# Substitutions in a minibinder designed against a DUF4783 domain-containing protein

The target, a DUF4783 domain-containing protein from a Saprospiraceae bacterium, had the sequence: MMSNAFYTLKLTFVSLFLLFVTSSNAQTESGFFNALKNNDASGLQMYLQDQVDLCIIDNQQILLKKVALDKISDFLSTNKITNIEVMHKGASKDKSSQYKVAKITTSNGPFRFFVYSTSQEMGPKSVKEIRIDKF

The starting 84-residue minibinder was: SRYTGKGYDVEVLEVELFEEDDDLGLLRVVVRVNGDPKEKTAYFPYDIKKGEIIRDMEPYKMGKISDDLLEVIADAGEEAYAAQ

Computed backbone of the complex, before any changes:
């Protein structure tokens, strides 16, 4: 009787631990895109380097992080995102950098969202280049 | 390295291969064109096994880059990467 209760408690802990670990990893990988999907330009701030090479359509500028956020905010104010699908992702051979290409569905049609980060994951202060163009 | 074509003088500043899988990559190429200090960056789909840019796939470019200039950048970047 007591032995069965002990094994049941162990199984419950293992299942909960697996769910927690999976959820934590998913949140880390999707933090940038989760902010973007919610049209939350300020939520992108922690991911940007101090200067970002930002290209919206054909307008390319190397900008301080705060100015880049303002321009992204302006884009999102007129192009509300309703869905994001990551189409391509890859890493450098030494895994010091990575890219992702996403299709963002907006109120004004689809756009291609390109992001390049100088880290193995999209973590704090890692994003160096962003490009948004027509799909 | 320097590369000339179609009236452009292209100096390759950086090349970097990203691998999506064993067959498909993306080659990042940063250049200076005709001595302009404003660098240009383009990303070219890359066939890892053949060791060449996939010319019938659309590149990703930072800013306005003509098709002629893109072709020269692709040639320059492919050559610079092969020389590493």
């Amino acid at each position: 009787m007591m032995s069965n209760a002990f094994y049941t408690l162990k199984l419950t802990f293992v299942s909960l631990f697996l769910l927690f670990v999976t959820s934590s990893n998913a949140q880390t990988e999707s933090g940038f895109f989760n902010a973007l999907k919610n049209n939350d330009a300020s939520g992108l701030q922690m991911y940007l380097q101090d200067q970002v090479d930002l290209c919206i359509i054909d307008n390319q500028q190397i900008l301080l992080k705060k100015v880049a956020l303002d321009k992204i905010s302006d884009f999102l104010s007129t192009n509300k995102i309703t869905n994001i699908e990551v189409m391509h992702k890859g890493a450098s051979k030494d895994k010091s950098s990575q890219y992702k290409v996403a299709k963002i569905t907006t109120s004004n049609g689809p756009f291609r969202f390109f992001v390049y980060s100088t880290s193995q994951e999209m973590g704090p202060k890692s994003v160096k280049e962003i490009r948004i163009d027509k799909f | 390295s320097r590369y000339t074509g179609k009236g452009y003088d292209v100096e390759v500043l950086e090349v970097e291969l990203f691998e999506e899988d064993d067959d498909l990559g993306l080659l990042r190429v940063v250049v200076r064109v005709n001595g302009d200090p404003k660098e240009k960056t383009a990303y070219f789909p890359y066939d890892i096994k053949k060791g060449e840019i996939i010319r019938d796939m659309e590149p990703y470019k930072m800013g306005k880059i003509s098709d002629d200039l893109l072709e020269v950048i692709a040639d320059a970047g492919e050559e610079a990467y092969a020389a590493q």

The site lay mainly on the target's strands, where Y99, V101, F114 and Y116 were bordered by polar and charged residues. The binder met it chiefly through strands 2, 3, 4 and 6. Every structure and effect on binding described here came from computation rather than experiment. Each mutant was compared with its parent, the best design up to that point.

## 1. L26F

The L26F mutant was predicted to bind less strongly than the parent, which was retained. On strand 3, phenylalanine lay against target Y99 as leucine had, but binder E20 lost contact with target K89. The ring found no new partner and may have crowded its neighbours.

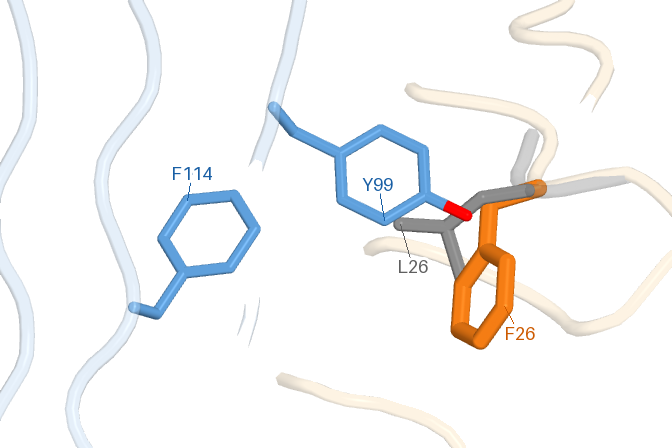
L26F near target Y99 and F114, with the old side chain gray, the new one orange and target residues blue. In every panel, a dashed line is a polar contact in that particular model; the text follows the consensus of the predictions, so the two can differ.

## 2. E20F

For E20F, the computed outcome was a large loss, and the mutant could not be reliably placed on the target. Glutamate on strand 2 had hydrogen-bonded to target H88 and rested against H88 and K89. Phenylalanine offers neither a hydrogen bond acceptor nor a negative charge, which probably suited this polar patch poorly.

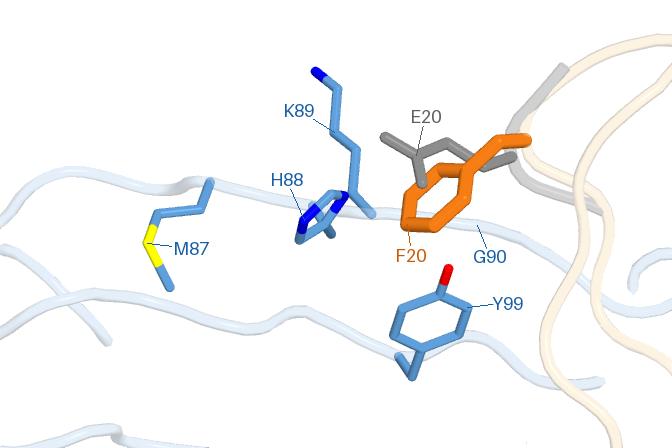
E20F, superposed on the parent's pose, near target H88, K89 and Y99.

## 3. P59S

With P59S, predicted binding held about level. Neither residue at this loop position made a persistent target contact. Binder E58 gained a salt bridge to target R112, with no evident benefit, and the parent was kept.

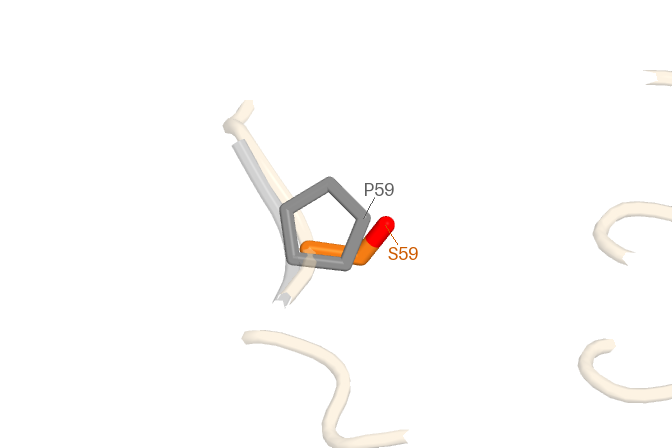
P59S, with no target residue near enough to draw.

## 4. E16D, Y43F and Y60W

The E16D/Y43F/Y60W mutant was expected to bind far less strongly, and its placement was uncertain. In the parent, E16 hydrogen-bonded to target S97 and Y116, Y43 (strand 4) hydrogen-bonded to target E129, and Y60 (strand 6) covered target V101, R112 and F114. The substitutions shortened the first side chain, removed the second's hydroxyl and enlarged the third. Any could have been responsible.

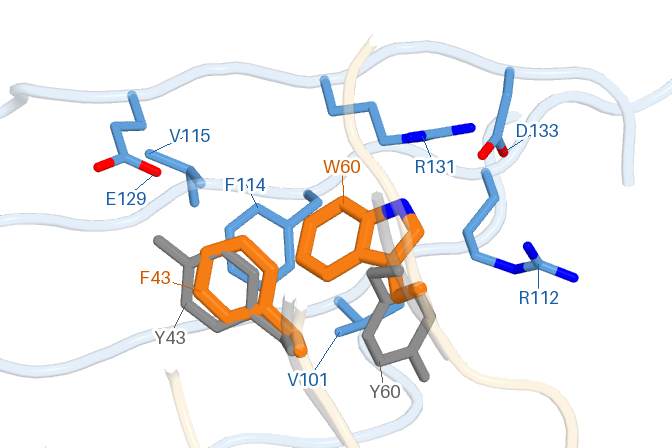
Y60W and Y43F, superposed on the parent's pose, near target V101, R112, F114 and E129.

## 5. F18R, T41S and M62L

The modelled result of F18R, T41S and M62L was a large loss, with no dependable bound structure. Binder F18 had nestled among target A91, S92, S97, Q98, Y99 and Y116, where a charged arginine would plausibly fit badly. However, M62 had also contacted target D53, C55 and R131, and T41 had grazed target E129, so the cause was not isolated.

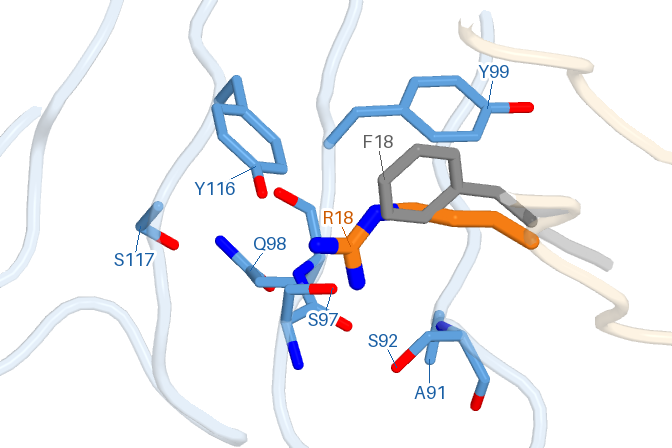
F18R, superposed on the parent's pose, near target A91, Y99 and Y116.

## 6. V10I and E39P

Under V10I and E39P, predicted binding improved, and this mutant became the parent. Neither position, on strand 2 and in a loop respectively, engaged the target consistently before or after. The contacts therefore did not explain the gain.

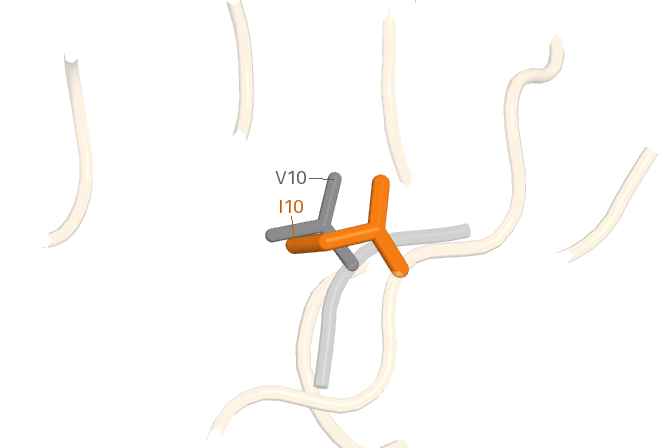
V10I, with no target residue within drawing range.

## 7. E20Y, Y43I and Y60D

The E20Y/Y43I/Y60D mutant appeared, by computation, to bind far more weakly, and yielded no trustworthy complex. It gave up the carboxylate that had bonded to target H88 and both tyrosine rings that had met target F114. Aspartate would also bring charge to a partly nonpolar surface, although the individual effects could not be separated.

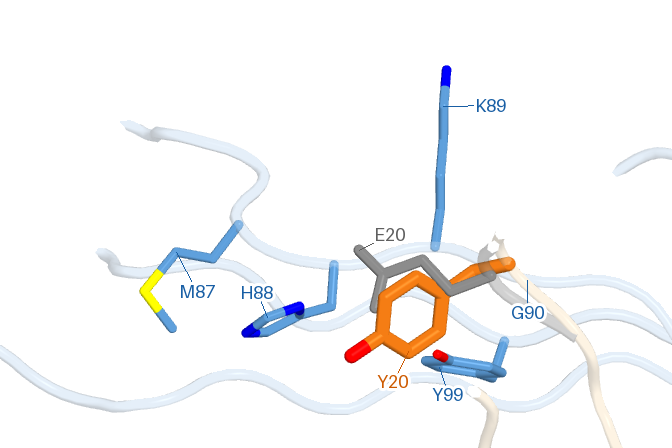
E20Y, superposed on the parent's pose, near target H88, K89 and Y99.

## 8. L17F

The predicted outcome for L17F was a gain, and it was carried forward. Leucine on strand 2 had only brushed target A91, S92 and K93, whereas phenylalanine settled against K93. A flat ring can cover the aliphatic part of a lysine, which may explain the benefit. Binder Y43 also gained contact with target Y116, while binder E16 lost it with target S92.

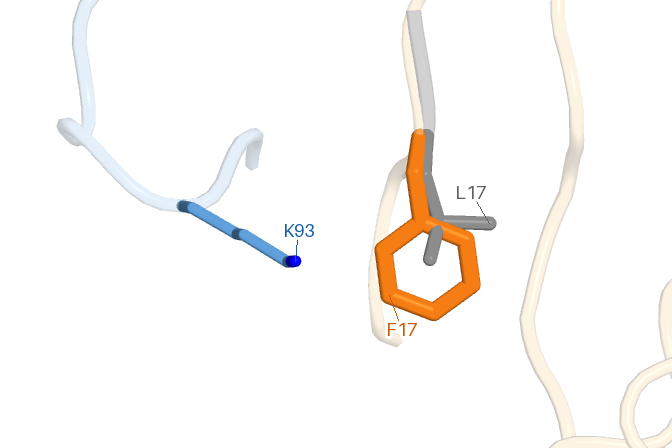
L17F beside target K93.

## 9. F18N and E19N

With F18N and E19N, modelled binding worsened greatly, and no reliable arrangement emerged. Binder E19 had bonded to target A91 backbone to backbone, which asparagine could in principle also do. Removing the F18 ring from beside target Y99 and Y116 was thus the likelier cause, though it was not tested alone.

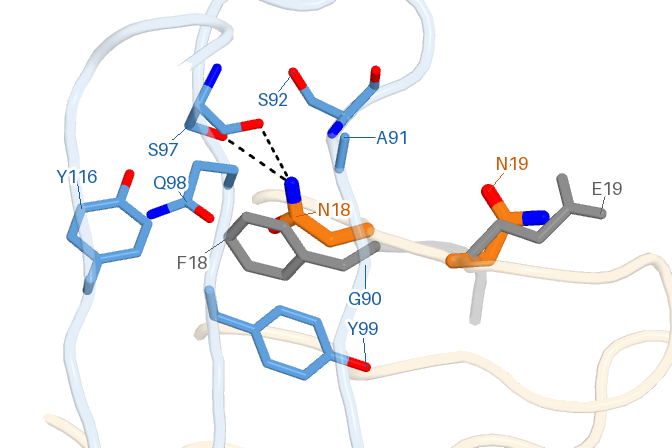
F18N and E19N near target A91, Y99 and Y116.

## 10. L26Y, R28Q and Y43F

The L26Y/R28Q/Y43F mutant was predicted to bind far less strongly and could not be positioned with confidence. Binder R28, on strand 3, had formed a salt bridge with target E129, and binder Y43 had hydrogen-bonded to the same carboxylate. Losing both that charge and that hydroxyl may have been costly, as may the added bulk beside target Y99.

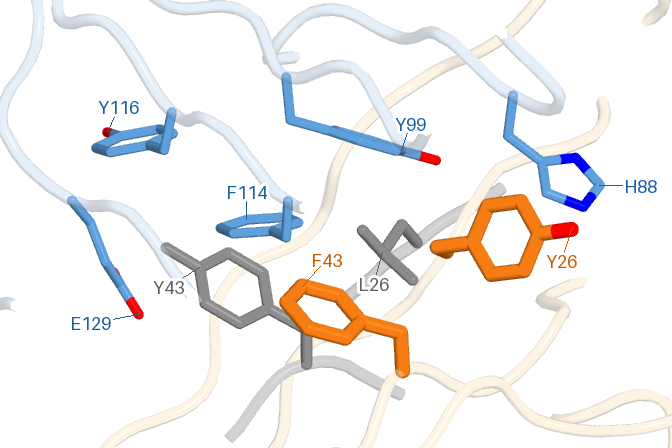
Y43F and L26Y near target Y99, F114, Y116 and E129.

## 11. E20H and Y60F

For E20H and Y60F, the computed outcome was a large loss. Histidine bonded to the backbone of target K89 in place of glutamate's bond to target H88. Phenylalanine kept tyrosine's contacts with target V101, R112 and F114. Elsewhere, binder K38 lost a hydrogen bond to target Q60, and binder Y43 parted from target Y116. The contacts pointed more towards position 20, without excluding a role for the missing hydroxyl.

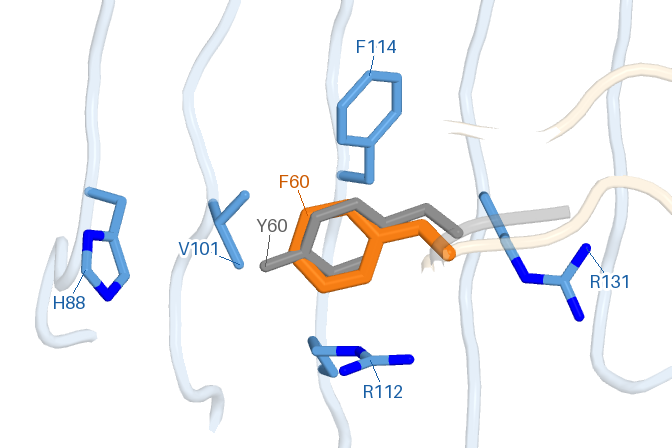
Y60F near target V101, R112, F114 and R131.

## 12. M62F, V72A and Y81L

With M62F, V72A and Y81L, predicted binding improved, and all were carried forward. On strand 6, phenylalanine retained methionine's contacts with target D53, C55 and R131 and extended to Q60, F114, E129 and I130. Binder E16, L26 and Y60 gained packing against target Y116, F114 and R131, respectively. Neither A72 nor L81, both on helix 1, made lasting contact, although Y81 had skimmed target K93. Fuller coverage by the ring was a plausible explanation, but the helix substitutions may have contributed.

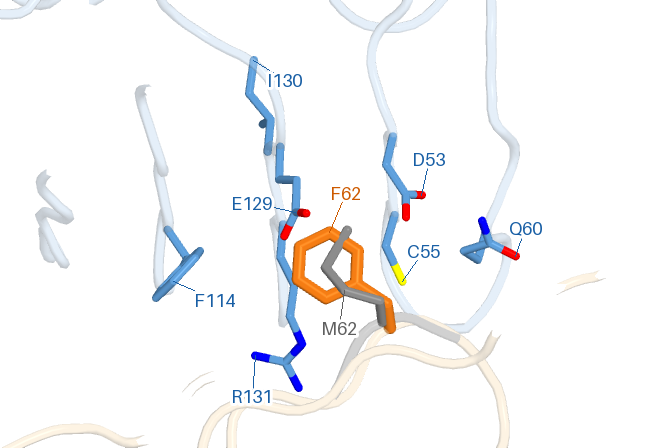
M62F among target D53, C55, Q60, F114, E129, I130 and R131.

## 13. E16Q and F62R

The E16Q/F62R mutant was expected to bind far less strongly than the parent. Glutamine preserved the hydrogen bonds to target S97 and Y116, though not the packing against Y116. Arginine held none of phenylalanine's contacts, perhaps because its charge was unwelcome beside target R131. Binder Y43 moved from target Y116 towards E129 and R131, and the bond from binder K38 to target Q60 disappeared. Position 62 seemed the likelier source of the loss.

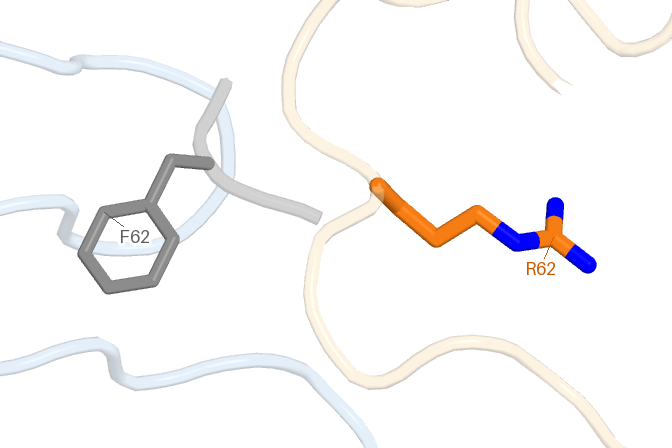
F62R, with the parent superposed on the new pose and no target residue near enough to draw.

## 14. E19K and L26Y

The modelled result of E19K and L26Y was a large loss. Lysine maintained the backbone bond to target A91. Tyrosine stayed against target Y99 but exchanged F114 for H88, and binder E20 gained a hydrogen bond to Y99. As with L26F, a ring at position 26 may have disturbed the local fit, although the charge reversal at position 19 could also have mattered.

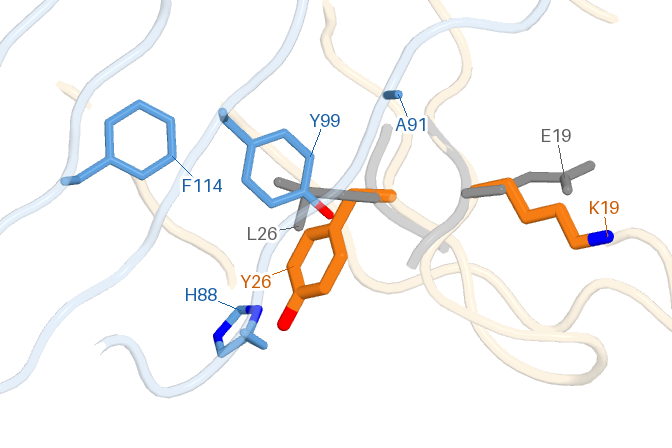
E19K and L26Y near target H88, A91, Y99 and F114.

## 15. Y60L

Under Y60L, predicted binding worsened greatly. Leucine still met target R112 and F114 but no longer reached V101 or R131. Binder E20, L26 and Y43 also lost contact with target K89, F114 and Y116, respectively. Tyrosine's particular length and shape therefore seemed to help seat the wider interface.

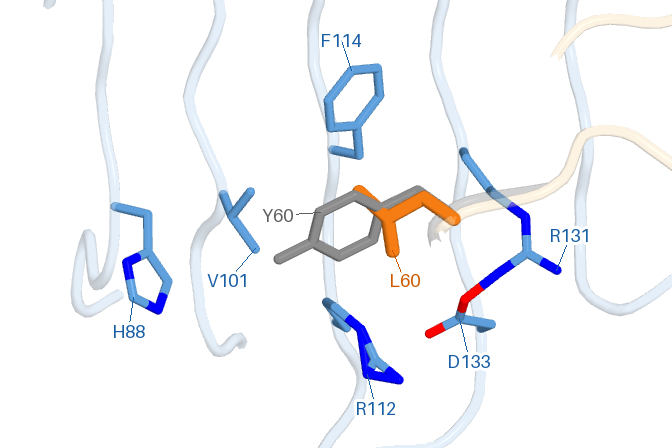
Y60L near target V101, R112, F114 and R131.

## 16. E14I, E20D and F62M

The E14I/E20D/F62M mutant was computed to bind far more weakly than the parent. Isoleucine on strand 2 lost a marginal contact with target K128. The shorter aspartate missed target H88 and only skirted K89 and G90. Methionine fell back to target D53, C55 and R131. With both positions 20 and 62 making poorer contact, the loss could not be assigned to either.

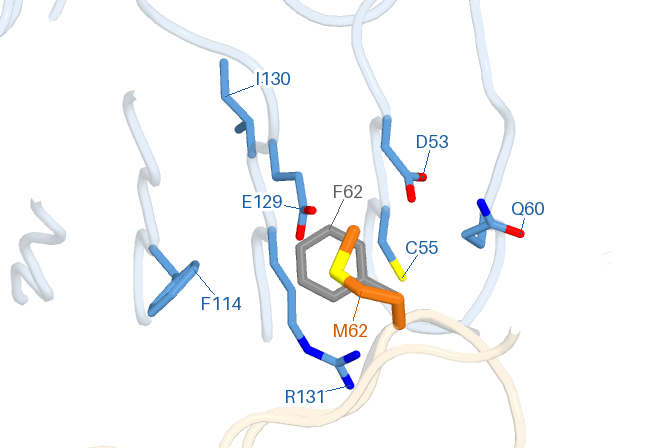
F62M among target D53, C55, Q60, F114, E129, I130 and R131.

## What the target favored

The best design was mutant 12, carrying V10I, L17F, E39P, M62F, V72A and Y81L. Its interface was modelled with confidence, and it was predicted to bind far better than the starting design.

Its sequence was: SRYTGKGYDIEVLEVEFFEEDDDLGLLRVVVRVNGDPKPKTAYFPYDIKKGEIIRDMEPYKFGKISDDLLEAIADAGEEALAAQ

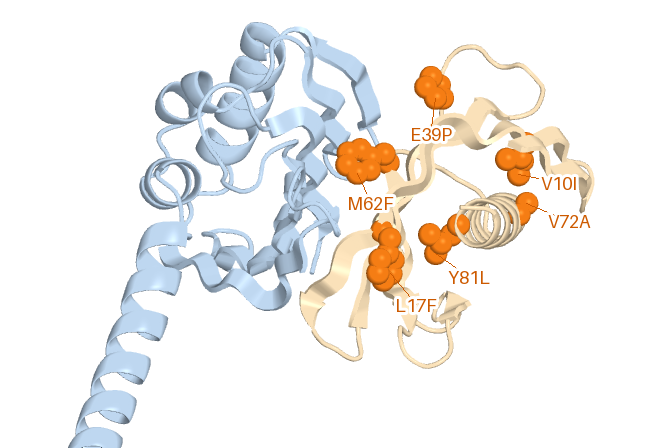
The final complex, with the target pale blue, the binder pale orange and side chains differing from the start as orange spheres.

The predictions favored aromatic binder side chains across the target's strands: F18 against Y99 and Y116, Y43 against F114 and Y116, Y60 over V101, R112 and F114, and F62 between C55 and R131. F17 helped at the edge, beside target K93. Polar anchors accompanied these rings, with binder E20 bonding to target H88, E16 to S97 and Y116, and both R28 and Y43 to E129. The binder's backbone at positions 19 and 61 bonded to target A91 and R131.

Single substitutions gave the clearest support for phenylalanine at binder position 17, glutamate at 20, leucine at 26 and tyrosine at 60, while the other preferences rested on contacts and combined changes. The predictions argued against rings at 20 or 26 and a shorter aliphatic side chain at 60. More tentatively, they disfavored polar or charged residues at 18, arginine at 62, and removal of the groups that held target E129.